Engineer: A glutamate at the end of a helix, beside an exposed strand, marks this site on phosphohistidine phosphatase from Verrucomicrobiota.

The target is: MTRRLIVMRHAESSWDSSMGSDHERTLNERGRKDAPRVGAALVQKGWIPELVLSSDAQRTSETFAGLSESFPGKVEARFLSSFYLAGPRAAEEEVVHLEGTVSCVLLLGHNPGWESLVEALSGEKVVMKPATAALLTLELDDWQGAMQAGKWKLEDVICPRET

The starting nanobody, numbered sequentially along its chain, is: EVQLVESGGGVVQPGGSLRLSCAASGFTSNNYISYWYRQAAGIERELIAYITLGGTINYVDSVKGRFTISRDNSENTMYLQMNSLRAEDTGLYYCARRELIPLGPGRVLISQLHWGQGTLVTVSS

Predicted structure:
């Protein structure tokens, strides 16, 4: 069965957090524009996630809100404290338990851990600017085997802005 | 069937104020996020503000301090108070709503956005 992982870094965030913690930092104007563009690109490419596993930070929650704007139907989202500023192990702990009926999953998180995650899965080094999504495939019957290093194929990288 | 109806748009001079309304009907979930978007000619629709059921509010930087989102749950109506209007605020203003269905701790099923038809705001001298 072809399994699809979308590994996405949250969109650009504000550094003006005089009244909040890092966890509460919001998107800036560019981030709020970029998130829906990535969502639309995913839909156009036919990479519509059935499930989103996201950090519970404000900036990842806002990225998801924009990202999912154009999704054609209902999407399950899980907001996980374990993904906050996390790396490949946190992703593994969630992905290996997914049900066999799930074919396309989006993992929404933070750098540098998410760049490390793409490298761990595919063997490819991808610079992940804000709102970058790496599109990965693997022929896999059971999600328990999903985290075999270097076996995922990097099919595409969506970067919402060049300027 | 769900419905969102915006009202309160019009023509106003720079520095003026308008109050937009969004009346919602037909939604079955009591857990939702309500949004205001705007679209200027030739530009993609952009989010400008939202409010959650729990009262969490957010604004984009370009409207922060000038616009205020609020709601009246007894009338199922959301508002956008727009002050100190500028020519750049001209556009079609949409309300939108997304229902959230809790499935467990930190797990939600999230609907697609439901959109209103829009109300036109023109800021000109």
């Amino acid at each position: 069965m072809t399994r699809r992982l979308i590994v996405m870094r949250h969109a650009e965030s504000s550094w003006d957090s005089s009244m909040g913690s890092d966890h509460e930092r919001t998107l800036n104007e560019r981030g709020r524009k970029d998130a829906p563009r990535v969502g639309a690109a995913l839909v156009q490419k036919g990479w519509i996630p059935e499930l989103v596993l996201s950090s519970d930070a404000q900036r990842t929650s806002e990225t998801f809100a924009g990202l999912s704007e154009s999704f054609p139907g209902k999407v399950e989202a899980r907001f996980l404290s374990s993904f906050y500023l996390a790396g490949p192990r946190a992703a593994e702990e969630e992905v290996v338990h997914l049900e066999g009926t799930v074919s396309c999953v989006l993992l929404l998180g933070h750098n540098p851990g998410w760049e490390s995650l793409v490298e761990a899965l595919s063997g490819e080094k991808v610079v992940m600017k804000p709102a970058t999504a790496a599109l990965l495939t693997l022929e896999l019957d059971d999600w328990q085997g999903a985290m075999q290093a270097g076996k995922w194929k990097l099919e595409d990288v969506i970067c919402p802005r060049e300027t | 069937e769900v419905q969102l109806v915006e009202s309160g748009g019009g023509v106003v001079q720079p520095g003026g104020s308008l109050r937009l309304s969004c009346a919602a009907s037909g939604f079955t979930s009591n857990n939702y996020i309500s949004y205001w978007y705007r679209q200027a000619a030739g530009i993609e629709r952009e989010l400008i503000a939202y409010i959650t059921l729990g009262g969490t509010i957010n604004y984009v930087d370009s409207v922060k301090g000038r616009f205020t989102i609020s709601r009246d749950n007894s009338e199922n109506t959301m508002y956008l108070q727009m002050n100190s209007l500028r020519a750049e605020d001209t556009g079609l203003y949409y309300c939108a709503r997304r229902e959230l269905i809790p499935l467990g701790p930190g797990r939600v099923l999230i609907s697609q956005l439901h959109w209103g038809q829009g109300t036109l705001v023109t800021v000109s001298s």

Analyst: Every structure and outcome here is computed, not measured. At the start, the binder's Y37 hydrogen-bonds to that glutamate, E69, while its CDR3 loop pairs with the strand at target V75, A77 and F79.

Engineer: CDR3's G106 makes a backbone hydrogen bond with target F79. What does G106->V do to the bound state?

Analyst: It is predicted to be destabilised, so the start remains the current lead. No reliable pose emerges. The loop may need glycine's flexibility here.

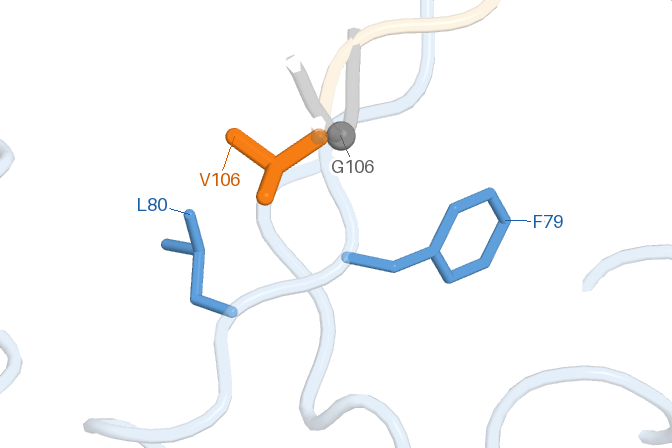
G106->V near target F79 and L80, with the old side chain gray, the new one orange and the target blue. In every panel, a dashed line is a polar contact in that particular model; the discussion ignores those that don't recur across predictions.

Engineer: CDR1's Y35 grazes target A65, G106 pairs with target F79, and R107 forms a salt bridge with target E76. Would Y35->W, G106->D and R107->F leave binding unaffected?

Analyst: No, predicted binding drops, and the pose is uncertain. Trading a positive charge for a negative one near target E76 may hurt, but the effects cannot be separated.

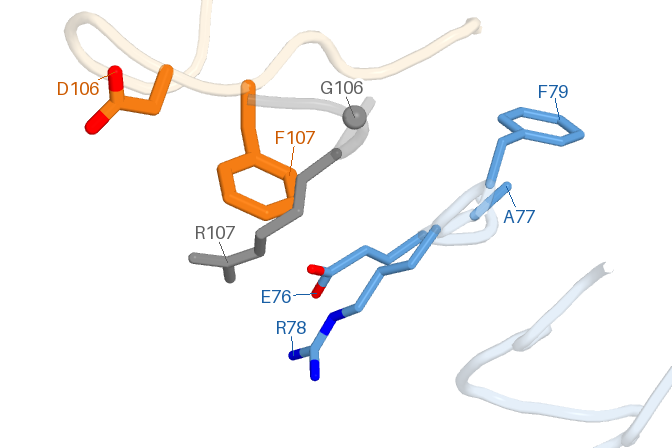
R107->F and G106->D, overlaid on the earlier pose beside target E76 to F79.

Engineer: CDR3's L113 rests against target E69. Does the L113->R variant bind more tightly or more loosely?

Analyst: More tightly, by prediction, and it becomes the current lead. Arginine hydrogen-bonds to the backbone of target E69, and its charge probably suits this acidic spot.

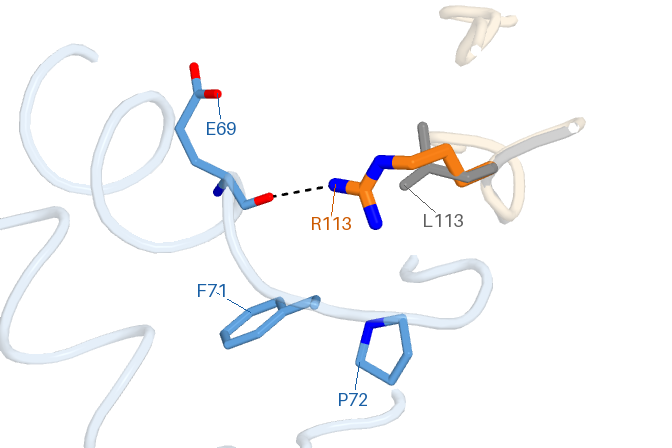
L113->R near target E69, F71 and P72, with the old binder overlaid on the new pose.

Engineer: CDR3's I110 touches target F64 and pairs with the backbone of target V75. Is I110->L an improvement or a regression?

Analyst: A large predicted improvement, and it is carried forward. Both contacts persist, while binder I33 and Y50 gain packing against target A65 and G66, respectively. Leucine branches farther from the backbone, which may let the binder settle better against the helix.

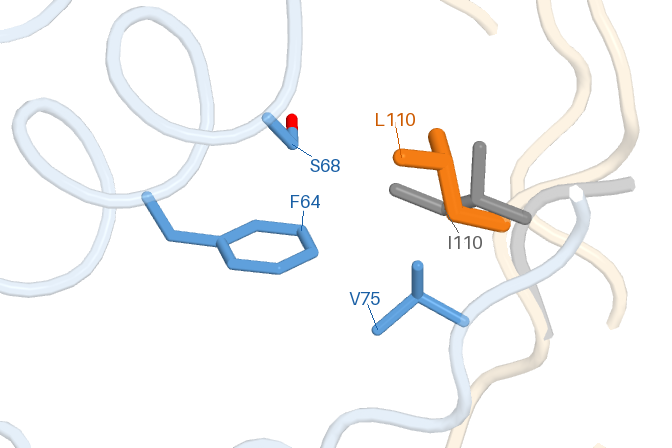
I110->L among target F64, S68 and V75.

Engineer: Next door, S111 brushes target G73 and K74. How does S111->T affect the bound state?

Analyst: Its computed stability is essentially unaltered, so serine stays. Threonine only grazes target K74, and binder L109 loses contact with target E76. The extra methyl seems to add little.

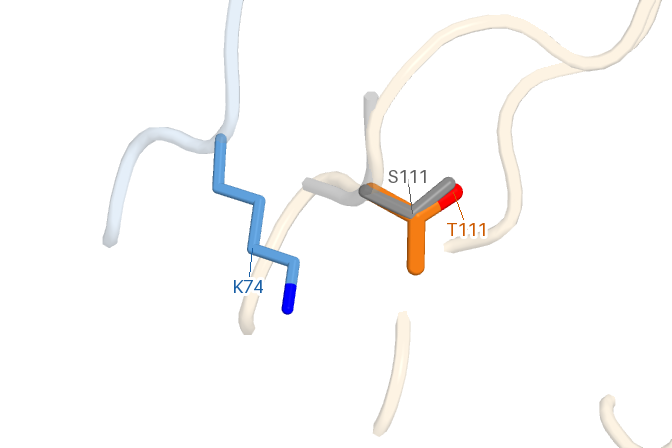
S111->T beside target K74.

Engineer: CDR2's Y50 lies against target A65 and G66. Is it true that Y50->I leaves binding unaffected?

Analyst: No, binding is expected to drop. Isoleucine contacts target E69 instead, while binder Y37 loses its hydrogen bond to that glutamate and binder I33 leaves target A65. A new bond from binder Y35 to the E69 backbone apparently does not compensate.

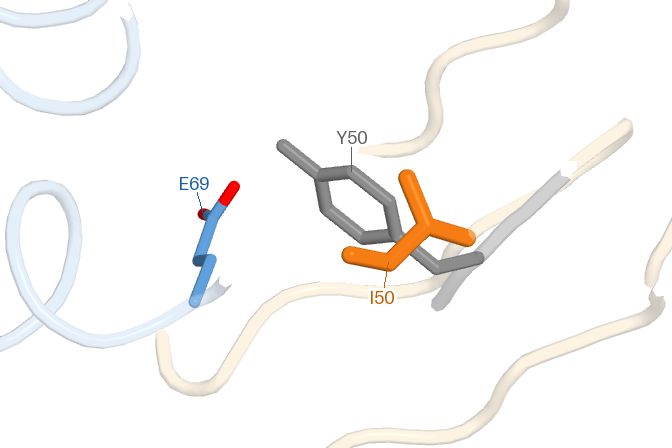
Y50->I beside target E69, with the old binder overlaid on the new pose.

Engineer: Binder Y50 and L110 touch the helix, and CDR3's R98 hydrogen-bonds to the backbone of target S68, F71 and G73. Do Y50->F, R98->N and L110->I tighten or loosen binding?

Analyst: They loosen it greatly in the prediction. The pose shifts, binder F50 meets target E62, and N98 has no lasting contact. Asparagine is probably too short, though this step also restores the less favored isoleucine.

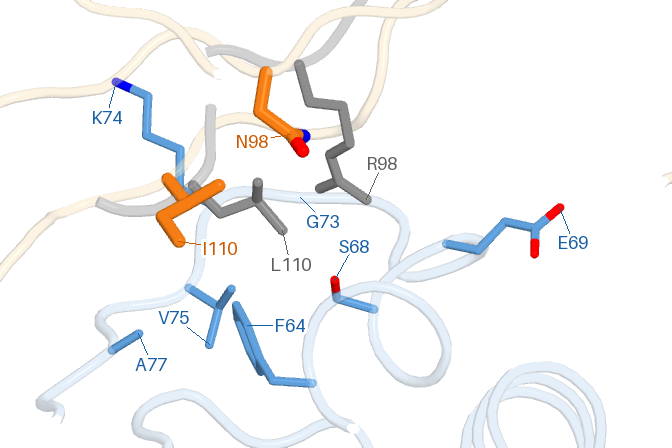
L110->I and R98->N near target F64, S68, G73 and V75.

Engineer: Is R98->Y alone, replacing the arginine that makes those backbone bonds, an improvement or a regression?

Analyst: A large predicted regression. Tyrosine packs into the same turn and bonds to the backbone of target F71, P72 and G73, so its own contacts do not explain the drop. Arginine's charge may matter where the helix ends in exposed carbonyls. Binder V108 also loses its packing against target A77.

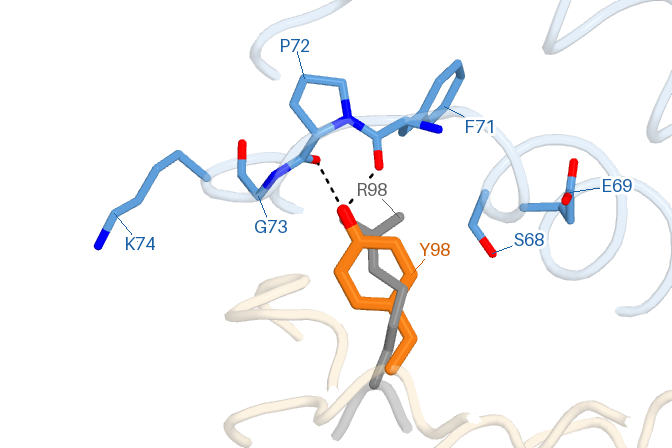
R98->Y beside target S68, F71, P72 and G73.

Engineer: CDR3's L109 lies across target K74 and E76. What is the impact of L109->T on the bound state?

Analyst: It is predicted to be strongly destabilised, with no dependable pose. A short, polar side chain may cover those long target side chains poorly.

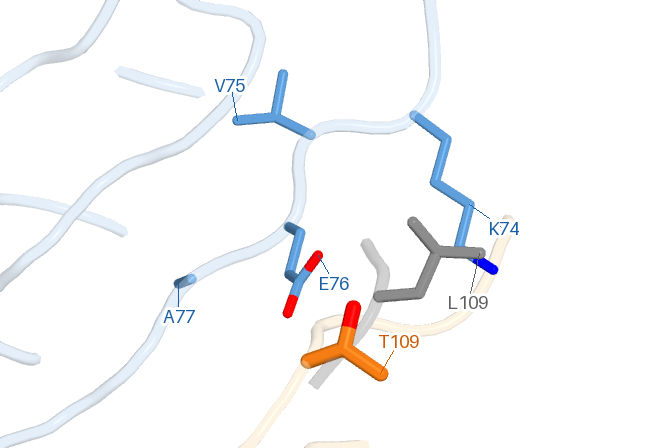
L109->T along target K74 to A77.

Engineer: Binder L110 touches target F64 and pairs with target V75. Would L110->P leave binding unaffected?

Analyst: No, predicted binding falls sharply, and the binder cannot be placed with confidence. Proline lacks a backbone amide hydrogen and probably disrupts the strand pairing.

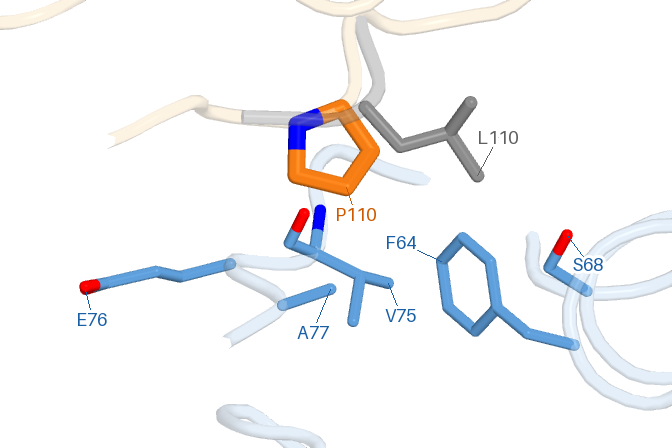
L110->P, overlaid on the earlier pose near target F64, S68 and V75.

Engineer: In CDR2, Y50 contacts target A65 and G66, T52 grazes A65, and G54 has no stable partner. With Y50->I, T52->G and G54->Y, is binding tighter or looser?

Analyst: Tighter, as modelled, making this the current lead. Binder Y54 covers target E62 and A65, and binder L53 also reaches A65. Binder I50 and I33 pack against target E69, which loses its bond to Y37. Since Y50->I alone ranks worse, the gain presumably needs one or both companion replacements.

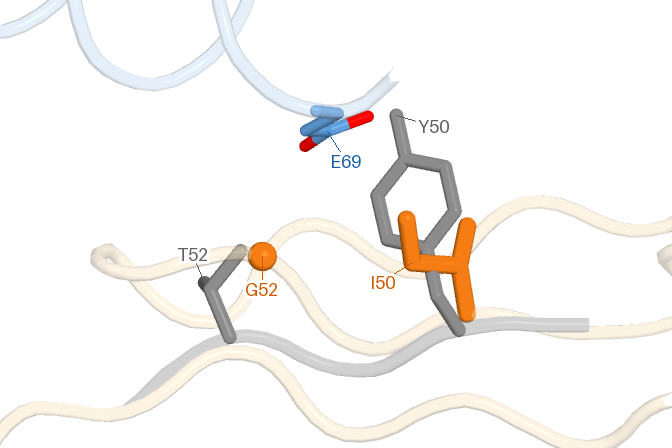
Y50->I and T52->G near target E69, with the old binder overlaid on the new pose.

Engineer: Binder L109 still spans target K74 and E76. Is L109->E an improvement or a regression?

Analyst: Neither; its predicted binding is on par, so leucine stays. Glutamate keeps the contact with target K74, perhaps through its hydrocarbon stem.

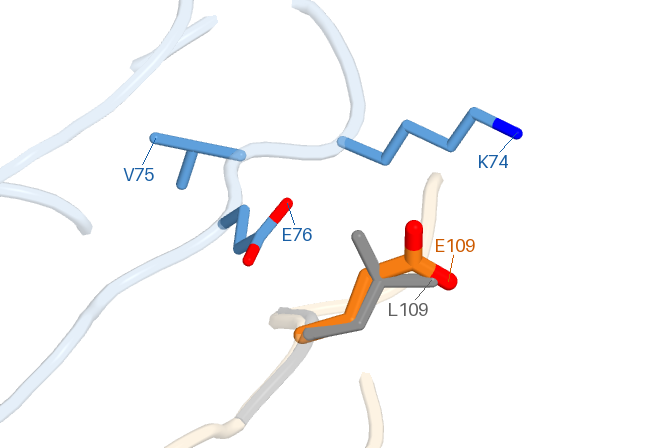
L109->E beside target K74, V75 and E76.

Engineer: CDR2's T56 brushes target R32, L109 spans target K74 and E76, and R113 bonds to the backbone of target E69 and F71. How do T56->H, L109->V and R113->K affect the bound state?

Analyst: It is predicted to be destabilised. Histidine packs against target R32 and valine keeps leucine's partners, but lysine holds no steady contact. Losing arginine's backbone bonds is a plausible cause, though it is not isolated.

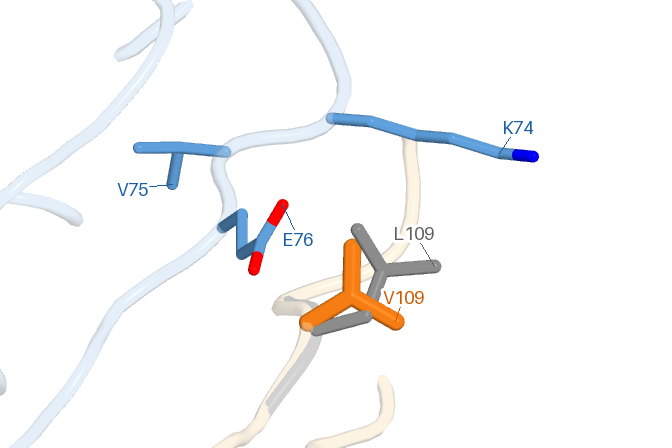
L109->V beside target K74, V75 and E76.

Engineer: Would L109->I, at that same contact with target K74 and E76, leave binding unaffected?

Analyst: Yes, predicted binding is essentially unaffected, and the current lead stands. Isoleucine retains target K74. Like threonine, it branches near the backbone, so branching alone seems not to explain threonine's result, although that comes from an earlier lead.

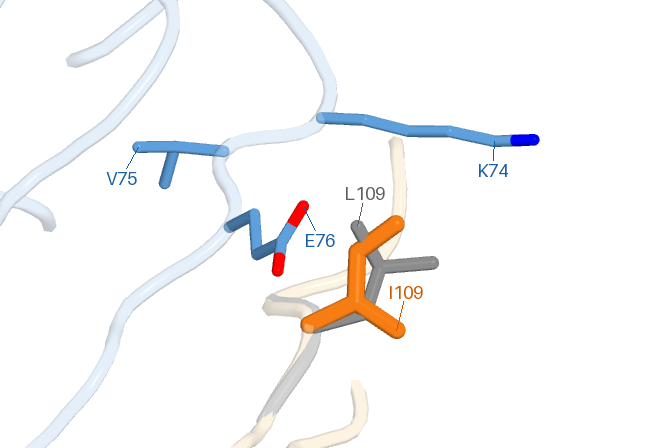
L109->I beside target K74, V75 and E76.

Engineer: Binder I50 touches target E69, Y54 covers target E62 and A65, and R98 bonds to target S68, F71 and G73. Do I50->Y, Y54->F and R98->K make binding tighter or looser?

Analyst: Much looser, by prediction. Both rings keep the earlier packing, but lysine misses target S68, and binder R113 loses its bond to target E69. Arginine's broad, hydrogen-bonding tip may be hard to replace, though the other replacements could contribute.

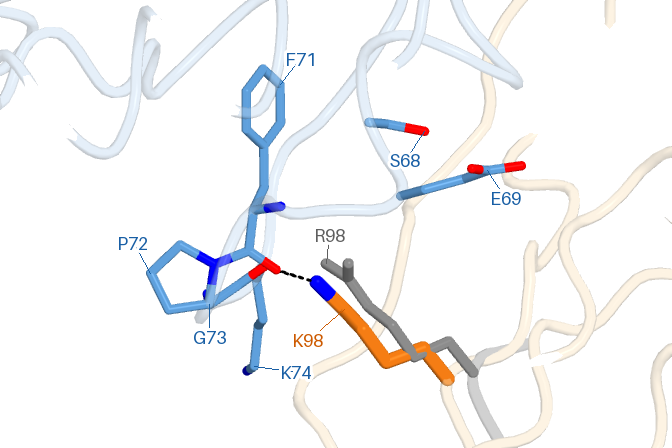
R98->K near target S68, E69, F71 and G73.

Engineer: Binder Y54 sits on the helix, G106 pairs with target F79, and S111 grazes target G73 and K74. Are Y54->L, G106->Y and S111->E an improvement or a regression?

Analyst: A predicted regression. The helix packing and backbone bond survive, and binder E111 adds a salt bridge to target K74, so the contacts do not explain it.

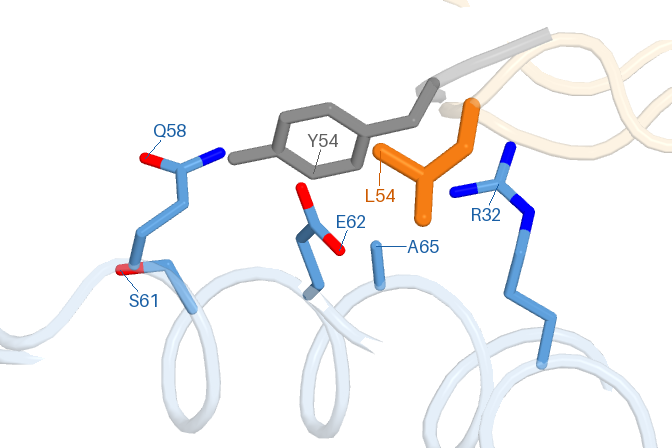
Y54->L near target Q58, S61, E62 and A65.

Engineer: Binder S111 and Q112 both skim target K74, while R113 bonds to target E69 and F71. What do S111->T, Q112->Y and R113->D do to the bound state?

Analyst: It is destabilised in the prediction. Tyrosine packs against target G73 and K74, but aspartate finds no lasting partner. It cannot donate arginine's hydrogen bonds and may be repelled by target E69, though this step does not isolate it.

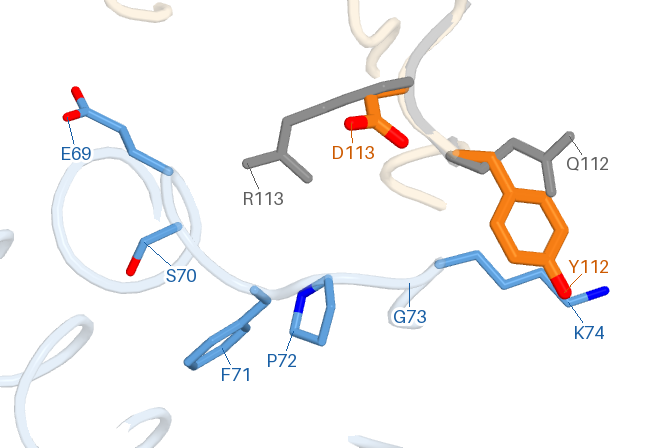
R113->D and Q112->Y along target E69 to K74.

Engineer: Which design ranks highest overall?

Analyst: The one carrying L113->R, I110->L, Y50->I, T52->G and G54->Y. It is predicted to bind far better than the start, with a confidently modelled interface.

Its sequence is: EVQLVESGGGVVQPGGSLRLSCAASGFTSNNYISYWYRQAAGIERELIAIIGLYGTINYVDSVKGRFTISRDNSENTMYLQMNSLRAEDTGLYYCARRELIPLGPGRVLLSQRHWGQGTLVTVSS

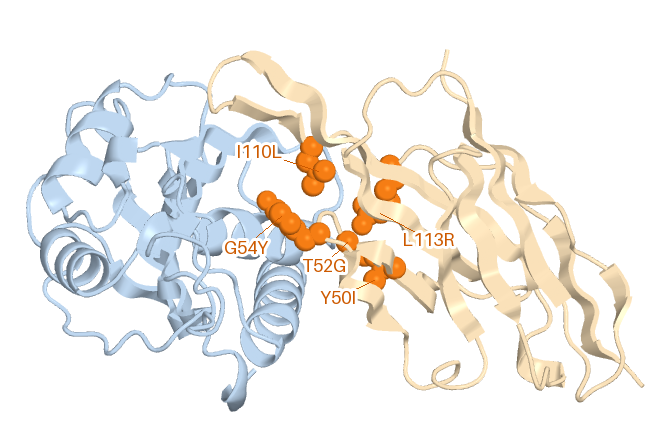
The whole complex, with the target pale blue, the binder pale orange and side chains that differ from the start as orange spheres.

Engineer: What does this target want from a binder?

Analyst: The predictions favor a CDR3 whose G106, V108 and L110 pair with the backbone of target F79, A77 and V75. They prefer leucine to isoleucine at binder position 110, and arginines at 98 and 113 to hydrogen-bond to the target backbone where the helix ends. Binder R107 supplies a salt bridge to target E76, while position 109 accepts leucine, isoleucine or glutamate against target K74. In CDR2, I50, G52 and Y54 are favored as a set, covering target E62, A65 and E69.

The predictions disfavor tyrosine at binder position 98, valine at 106, threonine at 109, proline at 110, and isoleucine at 50 on its own. Evidence from combined replacements also argues against asparagine or lysine at 98, and lysine or aspartate at 113.